The target is a ribonucleotide reductase stimulatory protein from Lactobacillales, and the binder is a 116-residue nanobody.

Target sequence: MKVVYFTVTGQTRRFVKKLAVSDPYEIDGIDPEHEVNEPFVLIVPSYSDPAITEPVDEFLSYGTNSKNLKGIVGNGNRNFAELFIITAKELAHKYQKPIIYAFEFNGTPRDVENFRKAVKKLES

Starting nanobody: QLQLVESGGGLVQAGGSMRLSCAASGSISGYIMGWHRQAPGKQRELVAAIKNGFTYYDDSVKGRFTISRDNTKNTVYLQMNSLKVEDTAVYYCARAGPFYNGPEYWGQGTQVTVSS

The predicted pose of the binder on its target:
């Protein structure tokens, strides 16, 4: 399963490095219009200001990306309880795709294992 | 900078209802807004939060409290029904900062007292 992710502070990138997946794609905040021509999961950090994660929406609306999106993984910090993955929730609603996992900051070894389980369920 | 002003608190009998309002001096559209409360001798705790159509409620208030917003008035509401003595607290409105997903702007609070 292809991994696509966005990061502002590098926390999401640190989690993706722990996954040890081949050829992950980082959404470019300046030039997000890039087509991923295979099924993928999206890992997205959450922020209150929608302008911070606008490149993710631009990426997903570009070309065939929304059709190839199979699941969304959210990360953030739990300052507003379950809304800590609010960006993932908003994208899941807009594109009608499932949230398959959630973690804090750059994730733990347990988060890596649970991510892999969630992706396997999605592929089955 | 951004100012938040709570109103609508007061004394209410157990089982009663009360509506809190939080008026913002600027736009709240797109931001996480929250209601927190602090009972005497306790830590401030998150009661409810909202962003657009997504809401959160603490288990102690779920089914009794409703958070809502009116972006055209820059106002957030907390409708409190079936009030209990345990709901007695100072209630604070909060807005998240743009880059920090925690509360960054706070109101001065409004007292809610539930009598038996």
């Amino acid at each position: 399963m292809k991994v696509v992710y966005f990061t502002v502070t590098g926390q999401t990138r640190r989690f993706v490095k722990k996954l040890a997946v081949s050829d992950p794609y980082e959404i470019d905040g300046i030039d997000p219009e890039h087509e991923v021509n295979e099924p993928f999961v999206l890992i997205v950090p959450s922020y209150s200001d929608p302008a911070i994660t606008e490149p993710v929406d631009e990426f997903l609306s570009y070309g065939t990306n929304s059709k190839n999106l199979k699941g969304i993984v959210g990360n953030g910090n739990r300052n507003f309880a379950e809304l800590f993955i609010i960006t993932a929730k908003e994208l899941a609603h807009k594109y009608q795709k499932p949230i398959i996992y959630a973690f804090e900051f750059n994730g733990t070894p347990r988060d890596v294992e649970n991510f892999r389980k969630a992706v396997k369920k999605l592929e089955s | 900078q951004l100012q938040l002003v709570e109103s609508g608190g007061g004394l209410v009998q157990a089982g009663g209802s009360m509506r809190l309002s939080c008026a913002a001096s600027g736009s709240i559209s797109g931001y996480i807004m929250g209601w927190h409360r602090q009972a005497p001798g306790k830590q401030r705790e998150l009661v409810a939060a909202i962003k657009n159509g997504f809401t959160y409620y603490d288990d102690s208030v779920k089914g009794r409290f409703t958070i809502s917003r009116d972006n055209t008035k820059n106002t957030v509401y907390l409708q409190m029904n079936s009030l209990k003595v345990e709901d007695t607290a100072v209630y604070y409105c909060a807005r998240a900062g743009p880059f920090y997903n925690g509360p960054e702007y706070w109101g001065q609070g409004t007292q809610v007292t539930v009598s038996s």

The site on the target combines loops, chiefly S46 to D49 and N77 to A81, with helical residues including P50, I52, E82, L83, I86, K89, E90 and H93. Numbering is sequential along each chain, and residues below are the nanobody's unless marked as the target's. All structures and binding effects are computed, and only experiments could confirm them.

## Candidate 1

Problem: What does I50L+N101H do to the starting nanobody, our first parent?

Solution: It ranks lower, with no reliable binding pose. In the parent, I50 in CDR2 grazes target L83, while N101 in CDR3 rests against target Y47 and hydrogen-bonds to the target S48 backbone. Either substitution could be responsible.

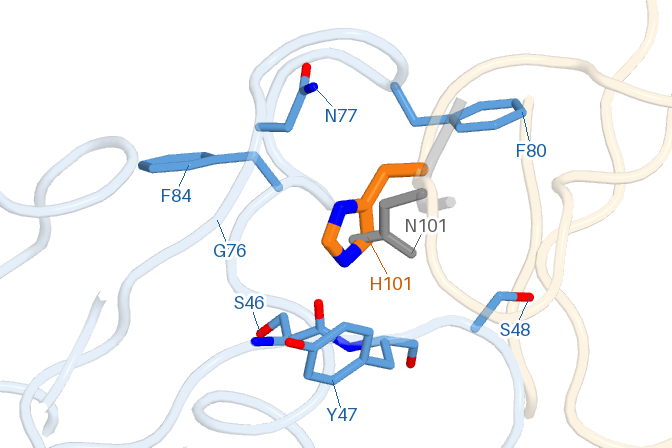
N101H near target Y47, S48 and F80, with the old side chain gray, the new one orange and target residues blue. In every panel, a dashed line is a polar contact in that particular model; the text counts only contacts that most of the models share.

## Candidate 2

Problem: How does Y31N in CDR1 fare?

Solution: It is predicted to weaken binding, and its placement is uncertain. Y31 lies against target S48 and D49, a surface that the smaller asparagine probably covers less well.

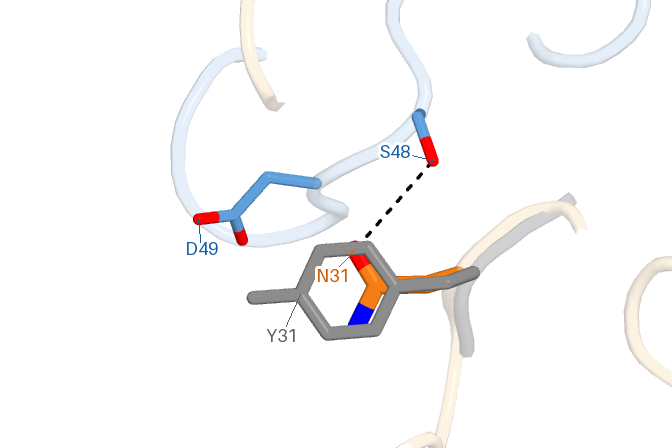
Y31N beside target S48 and D49.

## Candidate 3

Problem: What if N101F puts a ring in CDR3?

Solution: The candidate ranks far lower and cannot be placed confidently. Phenylalanine's side chain cannot reproduce asparagine's hydrogen bond to target S48, and it may crowd target Y47.

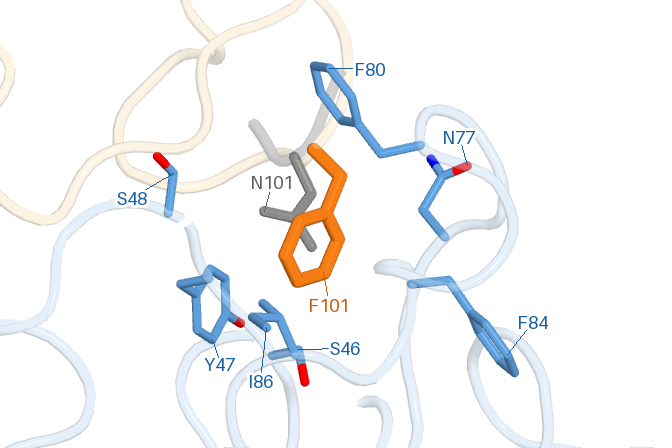
N101F near target Y47, S48 and F80.

## Candidate 4

Problem: What follows from Y56L in CDR2?

Solution: Predicted binding is much weaker, with no dependable pose. Y56 spreads over target A81, E82 and L83, where branched leucine may fit less well than a flat ring.

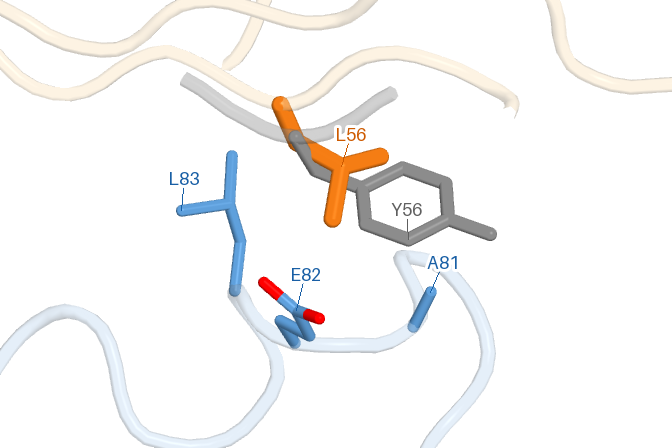
Y56L beside target A81, E82 and L83.

## Candidate 5

Problem: How does Y56S+G102A compare?

Solution: It ranks about level, and the parent stays. S56 keeps contact with target L83 and hydrogen-bonds to the target E82 backbone. In CDR3, A102 rests on target N79, which glycine only brushes. K62 gains a salt bridge to target E82, while Y100 loses its hydrogen bond to target N79. Gains and losses may cancel.

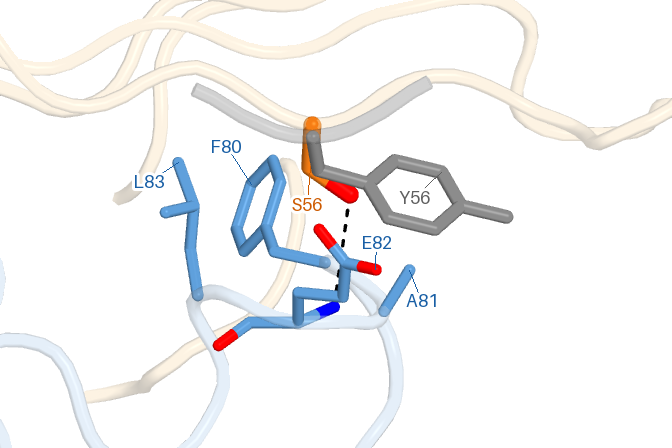
Y56S alongside target F80 through L83.

## Candidate 6

Problem: What happens with G97T in CDR3?

Solution: It ranks lower, and no clear pose emerges. G97 hardly meets target S48, so contacts explain little. The loop may need glycine's flexibility.

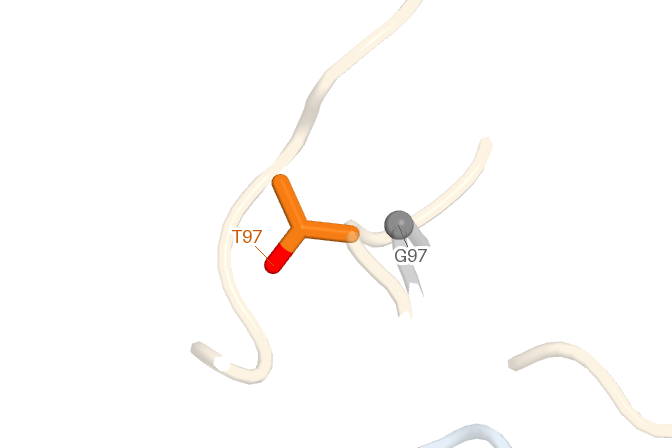
G97T, with no target residue close enough to draw.

## Candidate 7

Problem: What does a positive charge from N52K do in CDR2?

Solution: The candidate is predicted to bind more weakly. N52 hydrogen-bonds to target E90. Lysine could in principle pair with that acid, but no reliable pose results, perhaps because its length does not suit the spacing.

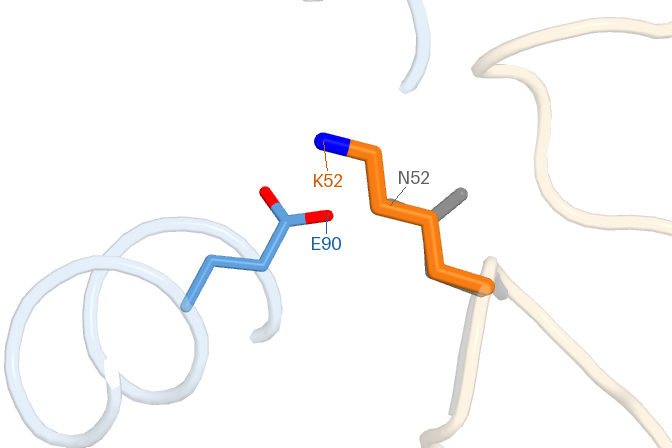
N52K beside target E90.

## Candidate 8

Problem: Where does G30Y+G102M rank?

Solution: It ranks higher and becomes the parent. Both glycines only skim the target, whereas Y30 in CDR1 lies on target P50 and M102 on target N79. I32 gains contact with target L83 as Y56 loses it, and Y100 loses its hydrogen bond to target N79. Added packing plausibly helps, though this comparison cannot divide the credit.

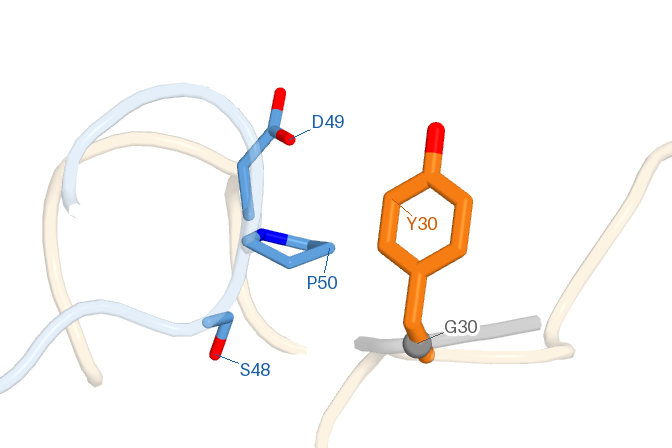
G30Y near target S48, D49 and P50.

## Candidate 9

Problem: What comes of making CDR2 more polar with F54T+Y56N?

Solution: The pair is predicted to weaken binding greatly, leaving no trustworthy pose. In the parent, F54 covers target I86, K89 and E90, and Y56 covers target A81 and E82. Removing both rings probably sacrifices too much packing, but their separate effects are unknown.

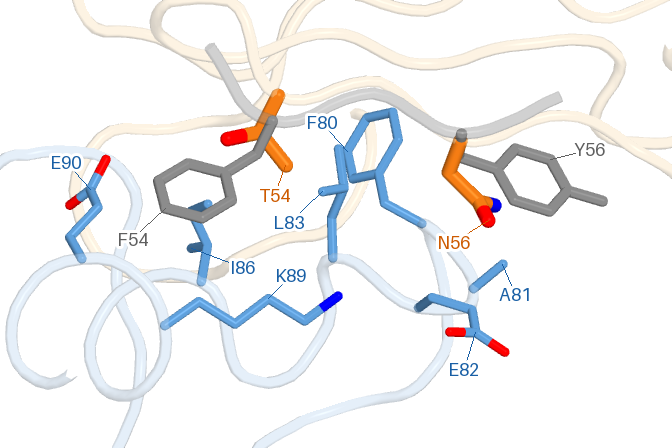
F54T+Y56N near target A81, E82, I86, K89 and E90.

## Candidate 10

Problem: How does G53I in CDR2 fare?

Solution: It is predicted to bind more tightly and is carried forward. G53 has no consistent partner, while I53 reaches target H93, probably extending the packing along the helix. Y56 regains target L83, and P98 gains a backbone contact with target S48. Meanwhile, K51 stops packing against target S48, and N101 loses a hydrogen bond to the target S46 backbone.

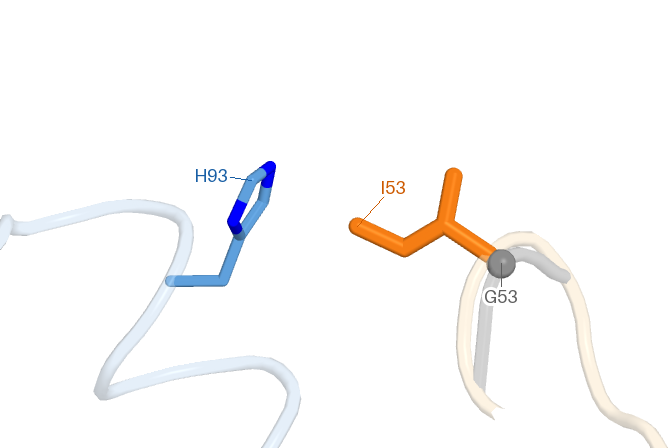
G53I beside target H93.

## Candidate 11

Problem: What does the same exchange do in CDR1, as G34I?

Solution: This one ranks far lower. I34 presses on target F80, which glycine scarcely reaches, and N101 also meets that ring. However, I32 loses target L83 and I86, and N101 loses its hydrogen bond to target S48. The bulk seems to displace more useful interactions.

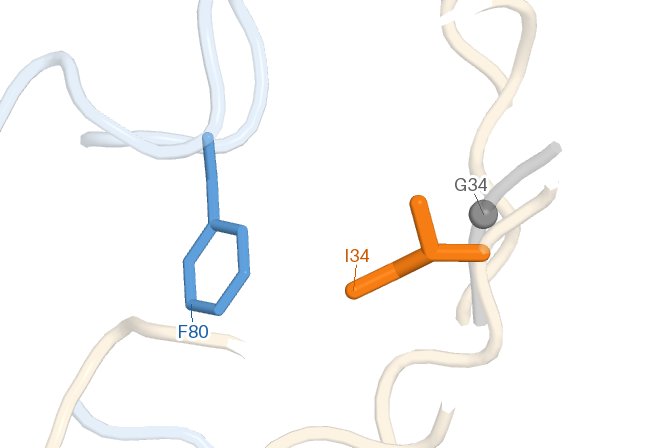
G34I beside target F80.

## Candidate 12

Problem: What is the effect of K51S in CDR2?

Solution: Predicted binding weakens sharply, and the pose is unresolved. K51 lies against target I86, forms a salt bridge with target E90 and hydrogen-bonds to the target S48 backbone. Serine lacks both the reach and the charge, which likely explains the drop.

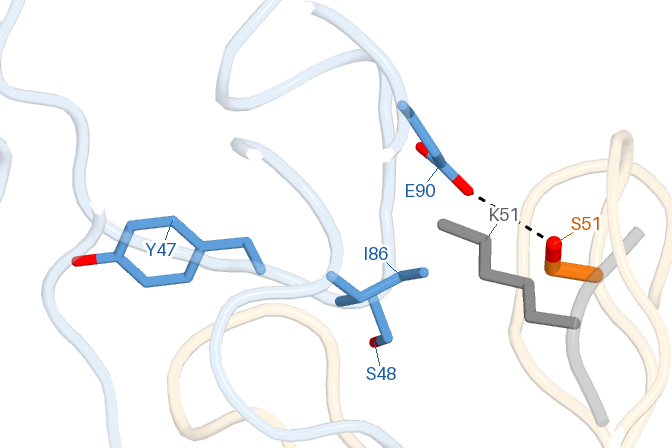
K51S near target S48, I86 and E90.

## Candidate 13

Problem: Where does Y30G+F99Y land?

Solution: It ranks lower than the parent. In CDR3, Y99 keeps phenylalanine's contact with target I52 and adds target Y47, but G30 only brushes target P50. Losing the Y30 ring is a plausible cause, although F99Y is not tested alone.

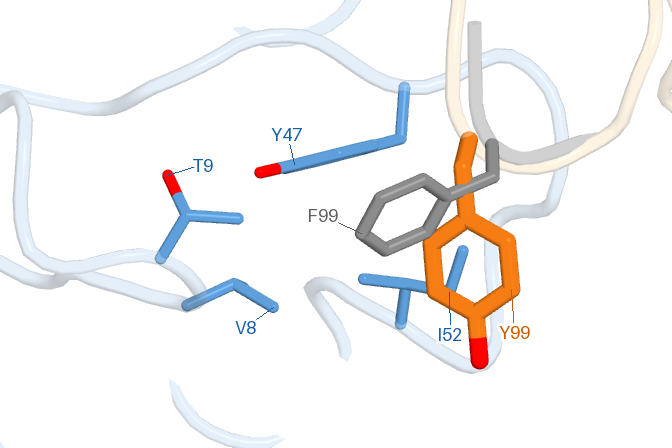
F99Y near target Y47 and I52.

## Candidate 14

Problem: What happens when I50G removes a CDR2 side chain?

Solution: The candidate ranks far higher and becomes the parent. Both residues merely graze target L83, so local contacts do not explain the gain. F99 gains a backbone hydrogen bond to target S48 as K51 loses its bond there, and P98 loses backbone contacts with target S48 and D49. Glycine may let the loops settle differently.

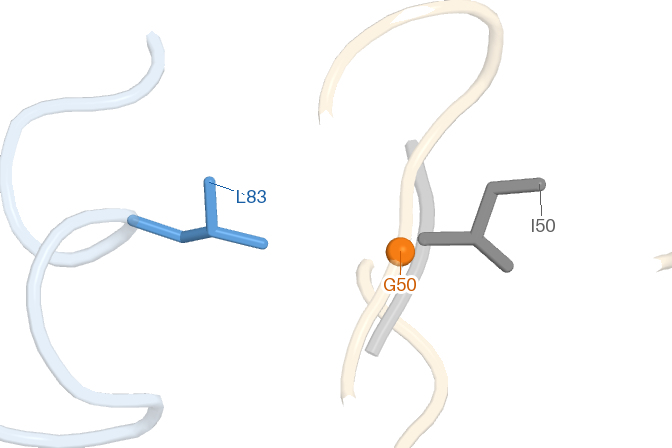
I50G beside target L83.

## Candidate 15

Problem: How does an acid in CDR3, Y100E, compare?

Solution: It is predicted to bind more weakly. Y100 leans on target Y47, and its backbone hydrogen-bonds to target S48. E100 only skims target S48 and N77, and F99 loses its own contacts with target Y47 and S48. The ring may therefore help position its neighbor.

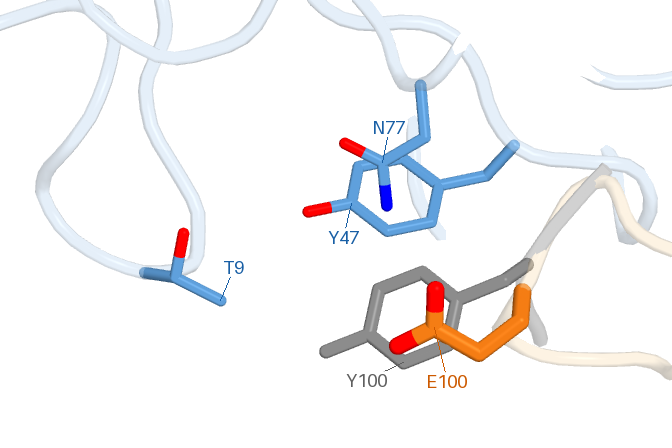
Y100E near target T9, Y47 and N77.

## Candidate 16

Problem: What does N101F do in the present parent?

Solution: Again it ranks far lower, without a reliable pose. N101 still meets target Y47 and hydrogen-bonds to target S48. The same result in two backgrounds suggests a need for a compact polar side chain.

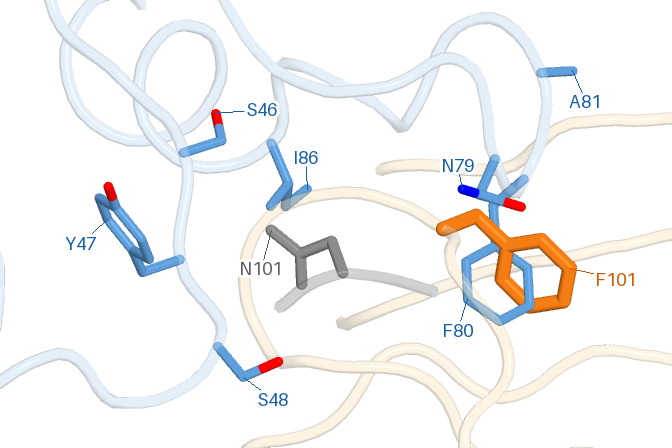
N101F laid onto the parent's pose, near target Y47, S48 and F80.

## Candidate 17

Problem: What does K51H change?

Solution: It is predicted to weaken binding greatly. H51 keeps contact with target I86, but a hydrogen bond replaces the salt bridge to target E90. N101 gains hydrogen bonds with target N79 and the target S48 backbone, while F99 loses target Y47 and S48. Histidine is shorter and mostly neutral, so this result, like K51S, points to lysine's charge and reach.

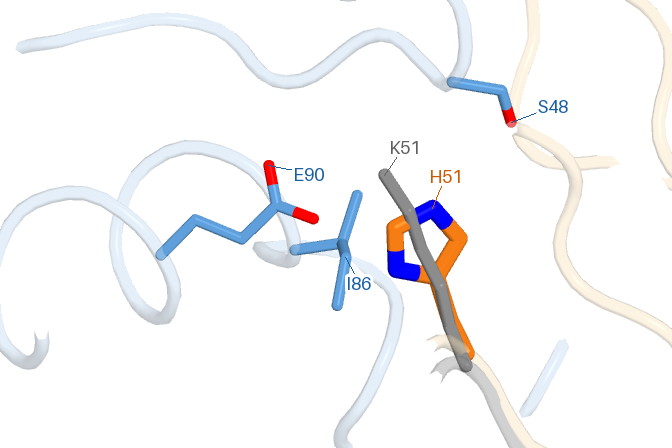
K51H near target S48, I86 and E90.

## What this target wants

The best design carries G30Y+I50G+G53I+G102M. It ranks far higher than the start, and its interface is predicted with confidence.

Final nanobody: QLQLVESGGGLVQAGGSMRLSCAASGSISYYIMGWHRQAPGKQRELVAAGKNIFTYYDDSVKGRFTISRDNTKNTVYLQMNSLKVEDTAVYYCARAGPFYNMPEYWGQGTQVTVSS

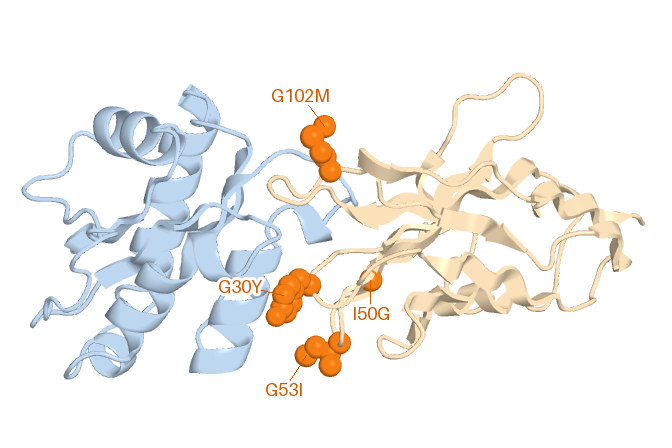
The whole final complex, with the target pale blue, the binder pale orange and side chains that differ from the start as orange spheres.

Along the target's helix, the predictions favor a long, positive K51 paired with target E90, and a hydrophobic I53 against target H93. The best design keeps the rings of F54 and Y56 there, although serine at 56 is tolerated alongside G102A. I32, L46, A49, A96 and P103 give target F80 a nonpolar surround.

Around target Y47 and S48, the predictions favor aromatic Y31 and Y100 and a compact, hydrogen-bonding N101, with the CDR3 backbone supplying further bonds to target S48. Y30 on target P50 and M102 on target N79 are favored as a pair.

The predictions disfavor a ring at 101, an acid at 100, lysine at 52 and loss of the charge at 51. They also favor glycine at 34, 50 and 97 over the larger residues tried, so a position with little contact is not necessarily a space to fill.